The binder covered a stretch of β-strands and adjoining loops, lined with hydrophobic, polar and charged side chains, on an RsmD-family RNA methyltransferase from Clostridioides difficile. The binder was a nanobody, numbered here sequentially along its chain rather than by an antibody scheme. All structures and outcomes were computed, with each edit's effect inferred from a predicted interface rather than measured.

Target sequence: MKVLFLNLDFKTAIDKLKLQNSKFDIIFMDPPYYKNMFIEAIEKIDNSNLLNEDGIIVVEHDTNDLFPDKICKLEKTRDKKYGNTTLTFYKMEA

Starting nanobody, the first lead: EVQLVESGGGVVQPGGSLRLSCVASRITHNFYLRAWYRQTPGNQRDWLATIIGDGKTRYADSVKGRFTVSRDNAKNTVYLQMNSLRPEDTALYYCRDLFLDYWGQGTLVTVSS

Backbone model:
């Protein structure tokens, strides 16, 4: 299992990983991303083919930020709330 | 299938300390999202603390500064260090895997004089 913890400079990181033909089973993102930055990063992950088959993206965000049910080829599968924080899970639609 | 076992509960006087352990078995990956919860009779389980795979931590306001979550990846164990305990901390304490959405069976903490 291969895990990526994506940092604030996701554009440069994703471009480098794409050039290396890297693929991951879990990609995790957390604050201080704002909602629009999370959506942009998810779009770039999908367009760069960084997920293995059955790979997932996990987003830790403010519960009040509502995330779309679908972003590119990725669909929200579930969420888990703790305190004022929510984990939202995206998986590639087969 | 992941199984979570909490331990380290017991009886302690106000102002005392306890360290809870959550041992996970049958881990098939090295990604961890672990949380501690507690429950009093007749109430829902309350979130206390979360530790994420990269070591970042989050705390509920009610325990911030008194409780510390940590982990030992070699032992596949997450800890909850509870300091300055109060009678209102009396509860059944649960470990939860947020990634697999699995709960342990709980360990009882009683804070009384």
């Amino acid at each position: 299992m291969k895990v990526l913890f994506l940092n604030l400079d996701f554009k440069t990181a994703i471009d480098k990983l794409k050039l290396q033909n890297s693929k991951f089973d879990i990609i995790f993102m957390d604050p201080p991303y704002y909602k629009n930055m999370f959506i942009e990063a998810i779009e770039k992950i999908d367009n760069s083919n960084l997920l293995n088959e059955d790979g997932i993206i996990v987003v830790e965000h403010d519960t009040n930020d509502l995330f779309p049910d679908k972003i590119c080829k990725l669909e929200k599968t579930r969420d888990k709330k703790y305190g004022n924080t929510t984990l939202t899970f995206y998986k590639m639609e087969a | 299938e992941v199984q979570l076992v909490e331990s380290g509960g017991g009886v302690v006087q106000p102002g005392g300390s306890l360290r809870l352990s959550c041992v996970a078995s049958r881990i098939t990956h090295n990604f961890y999202l672990r949380a501690w919860y507690r429950q009093t009779p007749g109430n829902q389980r309350d979130w206390l603390a979360t530790i994420i795979g990269d070591g970042k931590t989050r705390y509920a306001d009610s325990v911030k500064g008194r409780f510390t979550v940590s982990r030992d990846n070699a032992k596949n164990t997450v800890y909850l260090q509870m300091n300055s305990l109060r009678p209102e901390d009396t509860a059944l304490y649960y470990c939860r895997d947020l990634f697999l959405d699995y709960w342990g069976q709980g360990t009882l903490v009683t804070v009384s004089s």

Computationally, the design carrying L33Q, I52F and D101A bound far less favorably than the current lead. Binder L33 and I52 had rested against target F28, L33 also reached target L87, and D101 had formed a salt bridge with target K80. The variant could not be placed reliably. Putting a polar group against hydrophobic residues, adding bulk or removing the charge could each have been responsible.

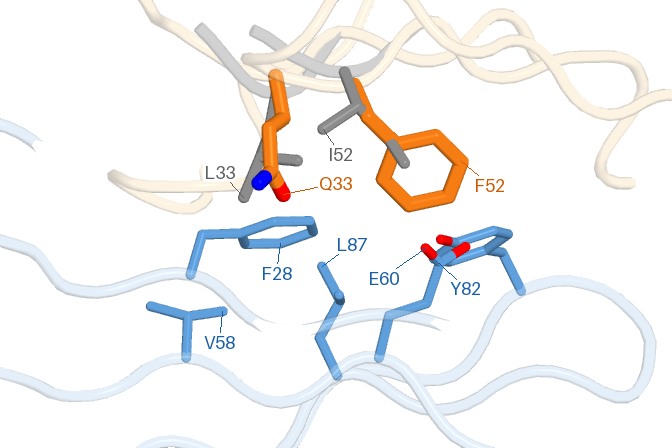
L33Q and I52F overlaid on the earlier pose near target F28, E60, Y82 and L87, with old side chains gray, new ones orange and target residues blue. Each close-up shows one of several predicted models, with close polar atoms joined by dashes; the text counts only contacts that most of the models share.

With G53R, L98D and F99I, predicted binding was stronger, and this design became the current lead. In CDR2, R53 lay against target F5, which glycine had only grazed. In CDR3, D98 gave up leucine's contact with target L87 but hydrogen-bonded to Y82 and lay against K80, a plausible home for an acid. I99 traded target I26 and I56 for F28, keeping F89 and a backbone hydrogen bond to R78. The binder also shifted: its framework Y37 gained a hydrogen bond to target K80, while its F31 lost much of its hydrophobic contact. No single edit could be credited.

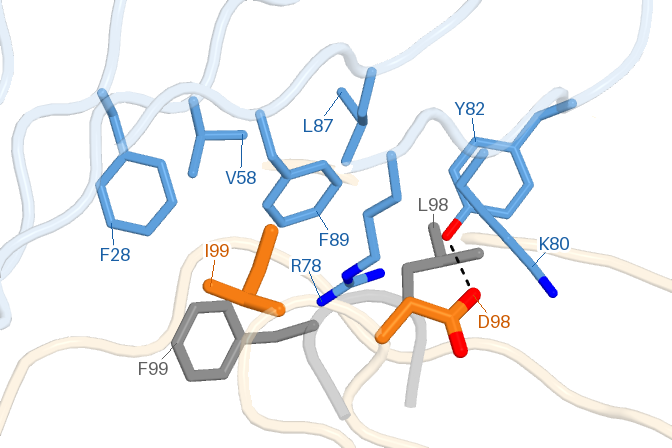
F99I and L98D with target F28, R78, K80, Y82, L87 and F89.

The computed verdict on I52L was an improved binder, and it took over as the current lead. Isoleucine at this CDR2 position had been lying against target E60; leucine reached Y82 and T85 as well. Branching farther from the backbone probably suited the space better. Nearby, binder R53 gained a salt bridge to target D30 and binder D54 no longer sat close to that like charge, although binder K56 lost its salt bridge to target E60.

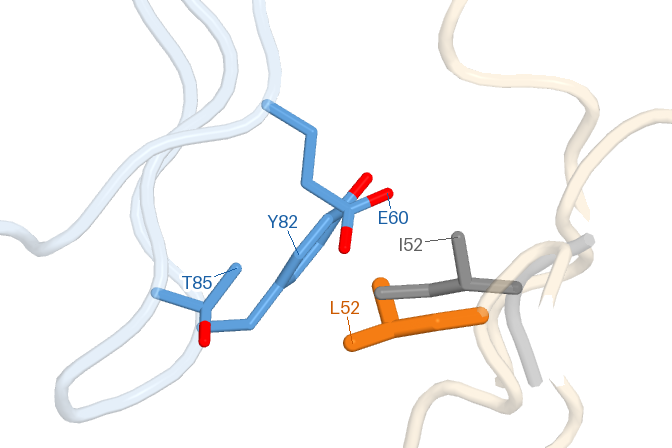
I52L with target E60, Y82 and T85.

With L52W and D101E, modelled binding stayed put, and the lead was retained. Tryptophan kept leucine's neighbors and added a hydrogen bond to target E60. The longer E101 formed a salt bridge with target R78, which aspartate had scarcely reached. Binder R53, however, lost its hold on target F28 and D30, so gains and losses may have cancelled.

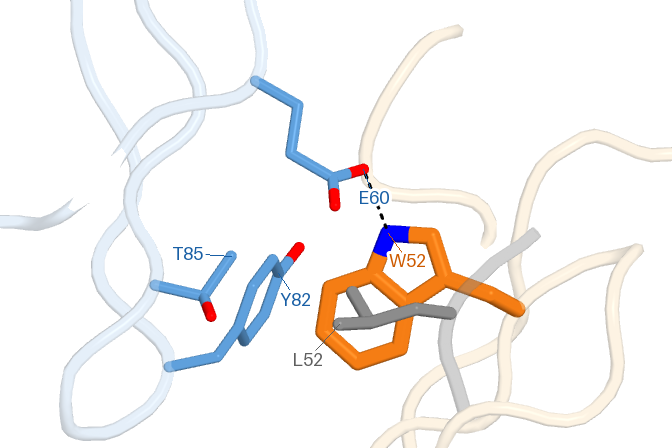
L52W with target E60, Y82 and T85.

As for H29L and D101N, predicted binding was essentially unaffected. In CDR1, leucine added target M1 to histidine's contact with V3, and N101 hydrogen-bonded to target R78. These additions brought no clear benefit, and neither edit was kept.

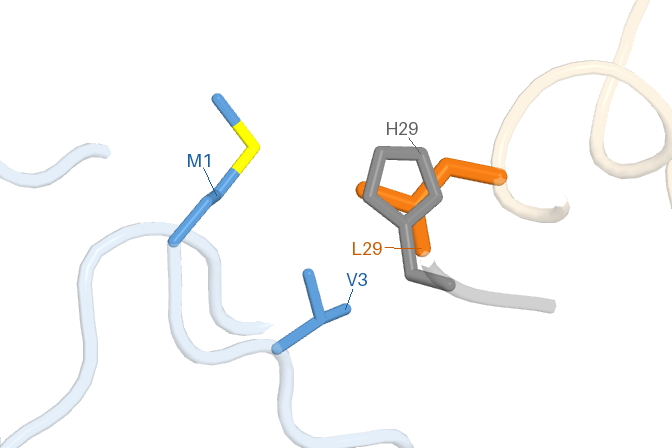
H29L with target M1 and V3, the old binder overlaid on the new pose.

F31I, R58L and D101S together were predicted to preserve affinity, leaving the lead unchanged. I31 nestled among target V3, F5, I26 and F28, where phenylalanine had been only skimming F5. L58 stayed against target Y82 but could not make arginine's hydrogen bonds to N84 and T85, while S101 hydrogen-bonded to target R78. Added hydrophobic contact may have offset the lost bonds.

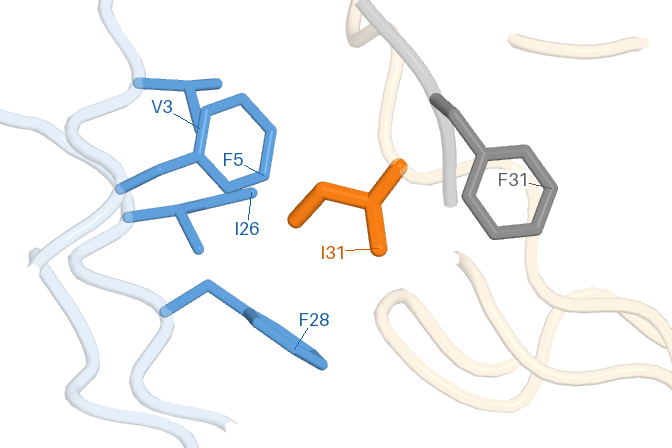
F31I with target V3, F5, I26 and F28.

In the model, the design carrying H29Y, R53S and I99R bound far less favorably than the current lead and found no dependable pose. Binder H29 had touched target V3, R53 had spanned target F5, F28 and D30, and I99 had sat against target F28. Serine was too short to replace arginine's reach, and R99 brought a charge to a hydrophobic patch. Either was a plausible cause, though neither was isolated.

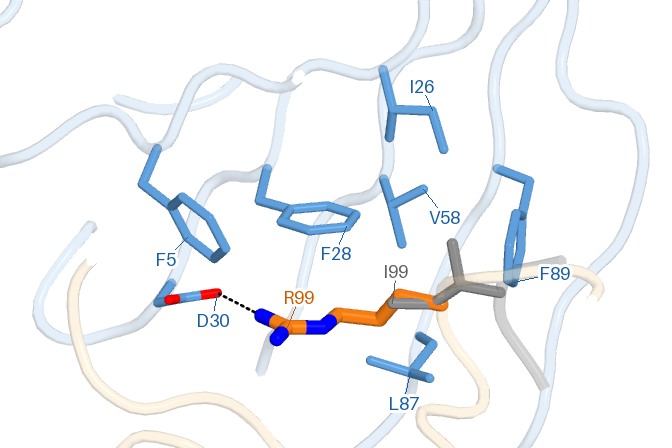
I99R with target F5, I26, F28, D30, V58, L87 and F89.

For L100N, predicted binding was on par with the current lead, which stayed in place. This CDR3 leucine had leaned on target M1 and I26, and the polar asparagine hardly met either. Those contacts apparently contributed little.

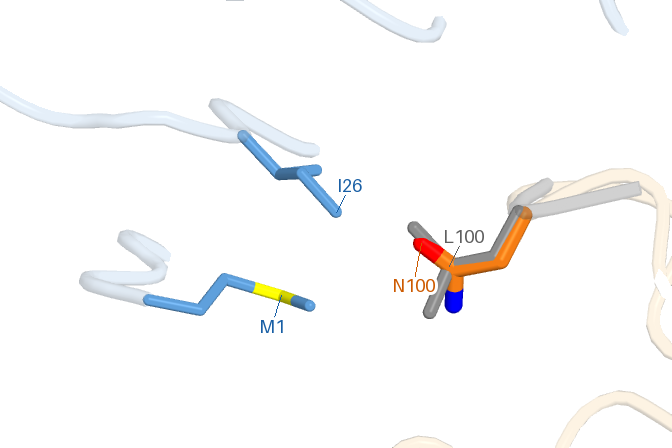
L100N with target M1 and I26.

The computed verdict on L100I was an equivalent binder, and it was not carried forward. Isoleucine held on to target M1 but not I26. Hydrogen bonds from binder R58 to target N84 and from the I99 backbone to target R78 also dropped out without evident cost. Position 100 appeared tolerant of both shape and polarity.

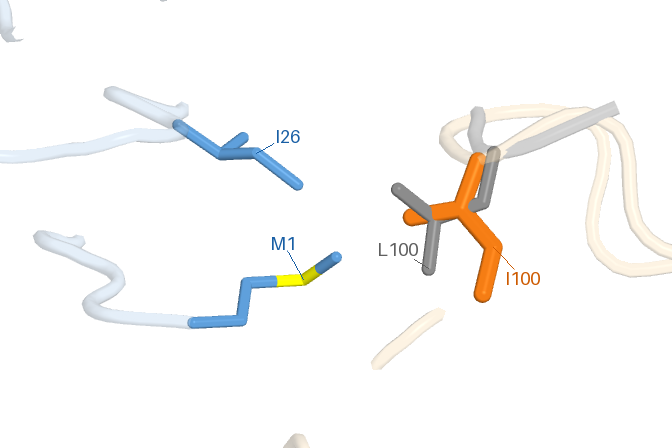
L100I with target M1 and I26.

With T28V and H29G, modelled binding held steady and the lead stood. Valine settled against target M1, which threonine had only brushed, while glycine surrendered most of histidine's contact with target V3. This end of CDR1 seemed to bear little of the load.

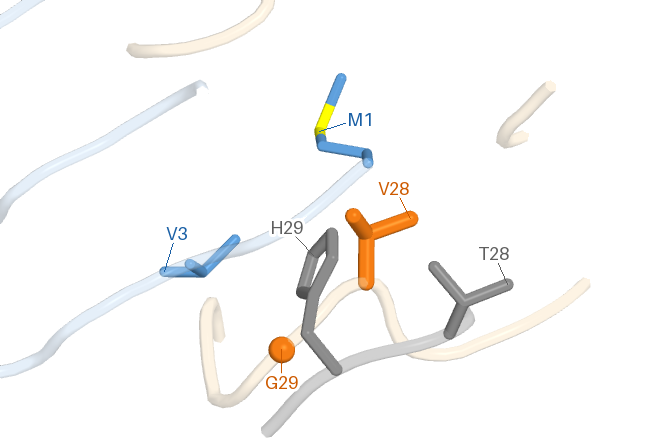
H29G and T28V with target M1 and V3.

With D98F, predicted binding suffered greatly, and the design was dropped. Binder D98 had fitted against target K80 and Y82, hydrogen-bonding to Y82 and through the backbone to R78. No trustworthy pose emerged with phenylalanine. Since leucine had occupied this position in the starting complex, hydrophobicity alone was an unlikely explanation; the rigid ring probably crowded the site while also removing the acid's polar interactions.

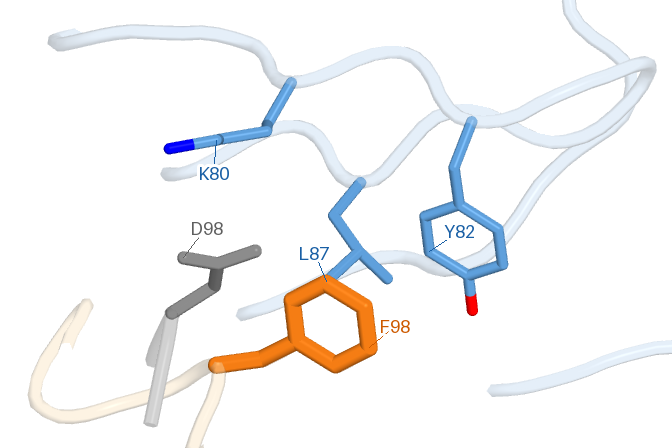
D98F with target K80, Y82 and L87.

Y32S, L33P and R58E were predicted to reduce affinity relative to the current lead. Binder position 32 made no consistent contact either way, and P33 kept leucine's contacts with target Y82 and L87. E58 exchanged hydrogen bonds to target N84 and T85 for one to the G83 backbone. In the binder's framework, Y37 let go of target K80 and W47 of target Y82. Proline or the charge reversal may have disturbed the fit, and none of the edits was kept.

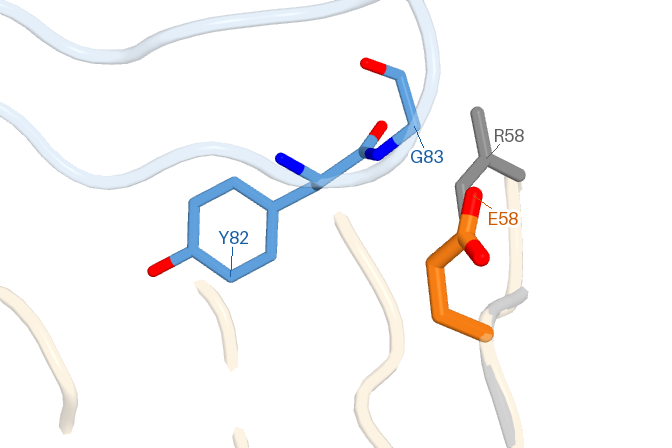
R58E with target Y82 and G83, the old binder overlaid on the new pose.

Computationally, the design carrying F31Y, L52A and R53K bound far less favorably than the current lead, with no reliable placement. Alanine could hardly fill leucine's space among target E60, Y82 and T85. Lysine kept the charge that had paired with target D30 but lacked arginine's flat group for lying against F5 and F28. Y31 added a hydroxyl where phenylalanine had skimmed target F5. Their separate effects were unresolved.

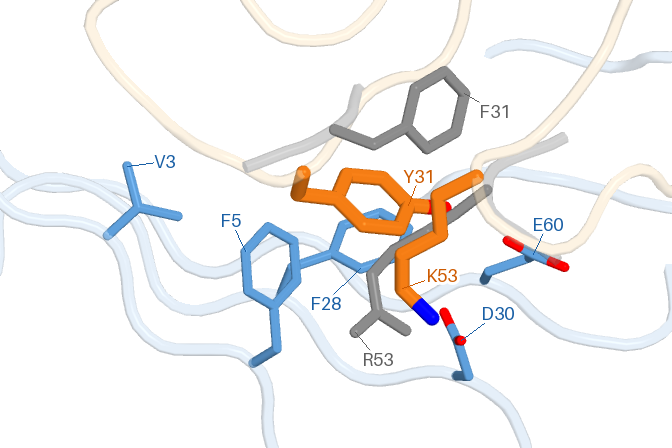
R53K and F31Y overlaid on the earlier pose with target V3, F5, F28, D30 and E60.

For Y32Q, L52I and R58K, predicted binding was weaker than that of the current lead, which remained. Q32, like the tyrosine, had no stable partner, and K58 reproduced arginine's hydrogen bonds to target N84 and T85. I52 lost target Y82 and T85, undoing the earlier single-edit gain, which made it the likeliest cause. Binder L33 and I99 also slipped off target L87 and F28, respectively.

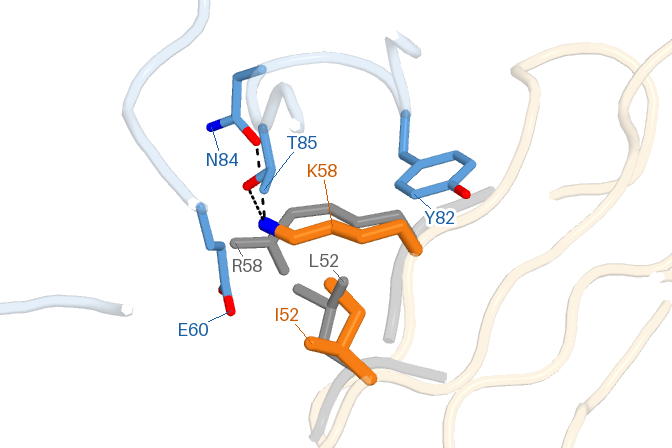
R58K and L52I with target E60, Y82, N84 and T85.

The computed verdict on T50F with D101E was a severely impaired binder, and it was set aside. E101 again formed a salt bridge with target R78. F50 touched target Y82 as threonine had, but binder L52 lost target E60 and Y82, and binder Y37 stopped resting on target K80. Because D101E had been tolerated in an earlier combination, the bulky ring probably pushed its neighbors out of place.

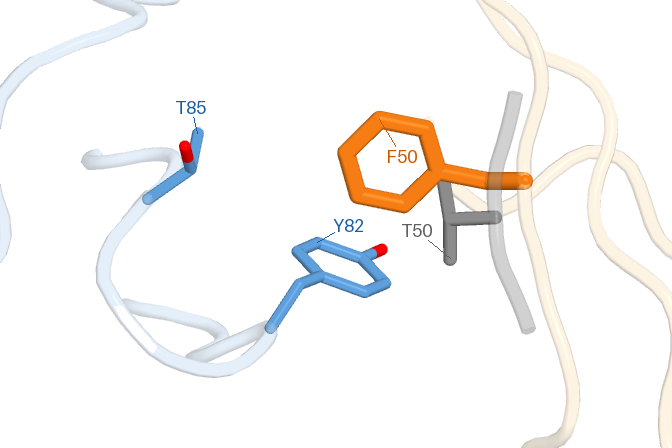
T50F with target Y82 and T85.

With N30R and D101E, modelled binding went up, and both edits were carried forward. In CDR1, R30 lay against target F5, which asparagine had hardly reached; arginine's flat, charged end suits an aromatic face. E101 once more bridged to target R78, where aspartate had fallen short. Neither edit was tested alone, so the credit could not be divided.

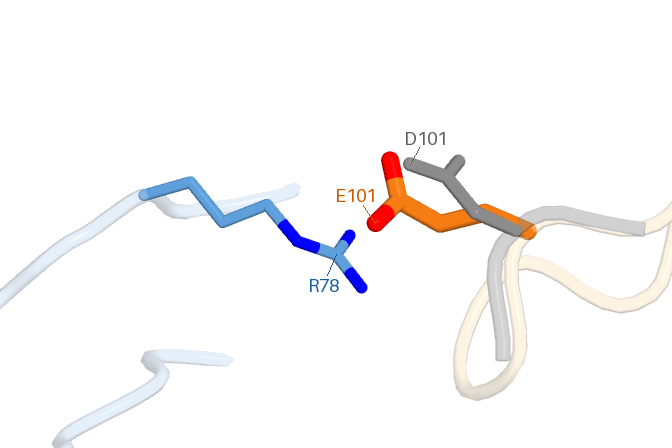
D101E with target R78.

That design was the best overall and was predicted to bind far better than the start, with a confidently modelled interface. It carried N30R, I52L, G53R, L98D, F99I and D101E.

Final sequence: EVQLVESGGGVVQPGGSLRLSCVASRITHRFYLRAWYRQTPGNQRDWLATILRDGKTRYADSVKGRFTVSRDNAKNTVYLQMNSLRPEDTALYYCRDDILEYWGQGTLVTVSS

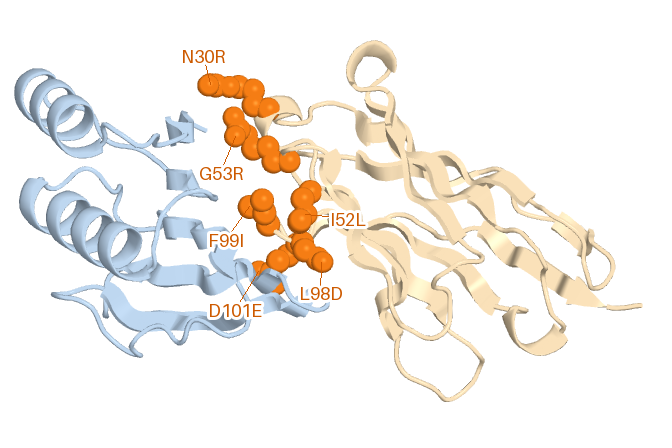
The final complex, with the target pale blue, the binder pale orange and side chains that differ from the start as orange spheres.

Overall, the predictions favored a binder that covered the target's hydrophobic strands and met the charges around them. The clearest single-edit evidence supported leucine at binder position 52, against target E60, Y82 and T85, and aspartate over phenylalanine at 98, beside target K80 and Y82. With evidence only from combined edits, they favored arginines at 30 and 53 over target F5, the latter also pairing with D30, and glutamate at 101 facing target R78. Hydrophobic side chains at 31, 33 and 99 covered the target patch of V3, I26, F28 and L87, while a small residue at 50 left room around target Y82. Binder positions 28, 29 and 100 looked permissive. The predictions argued most directly against an aromatic ring at 98, and more tentatively against bulk at 50, alanine or isoleucine at 52, replacing R53, proline or glutamine at 33, an acid at 58 and a positive charge at 99.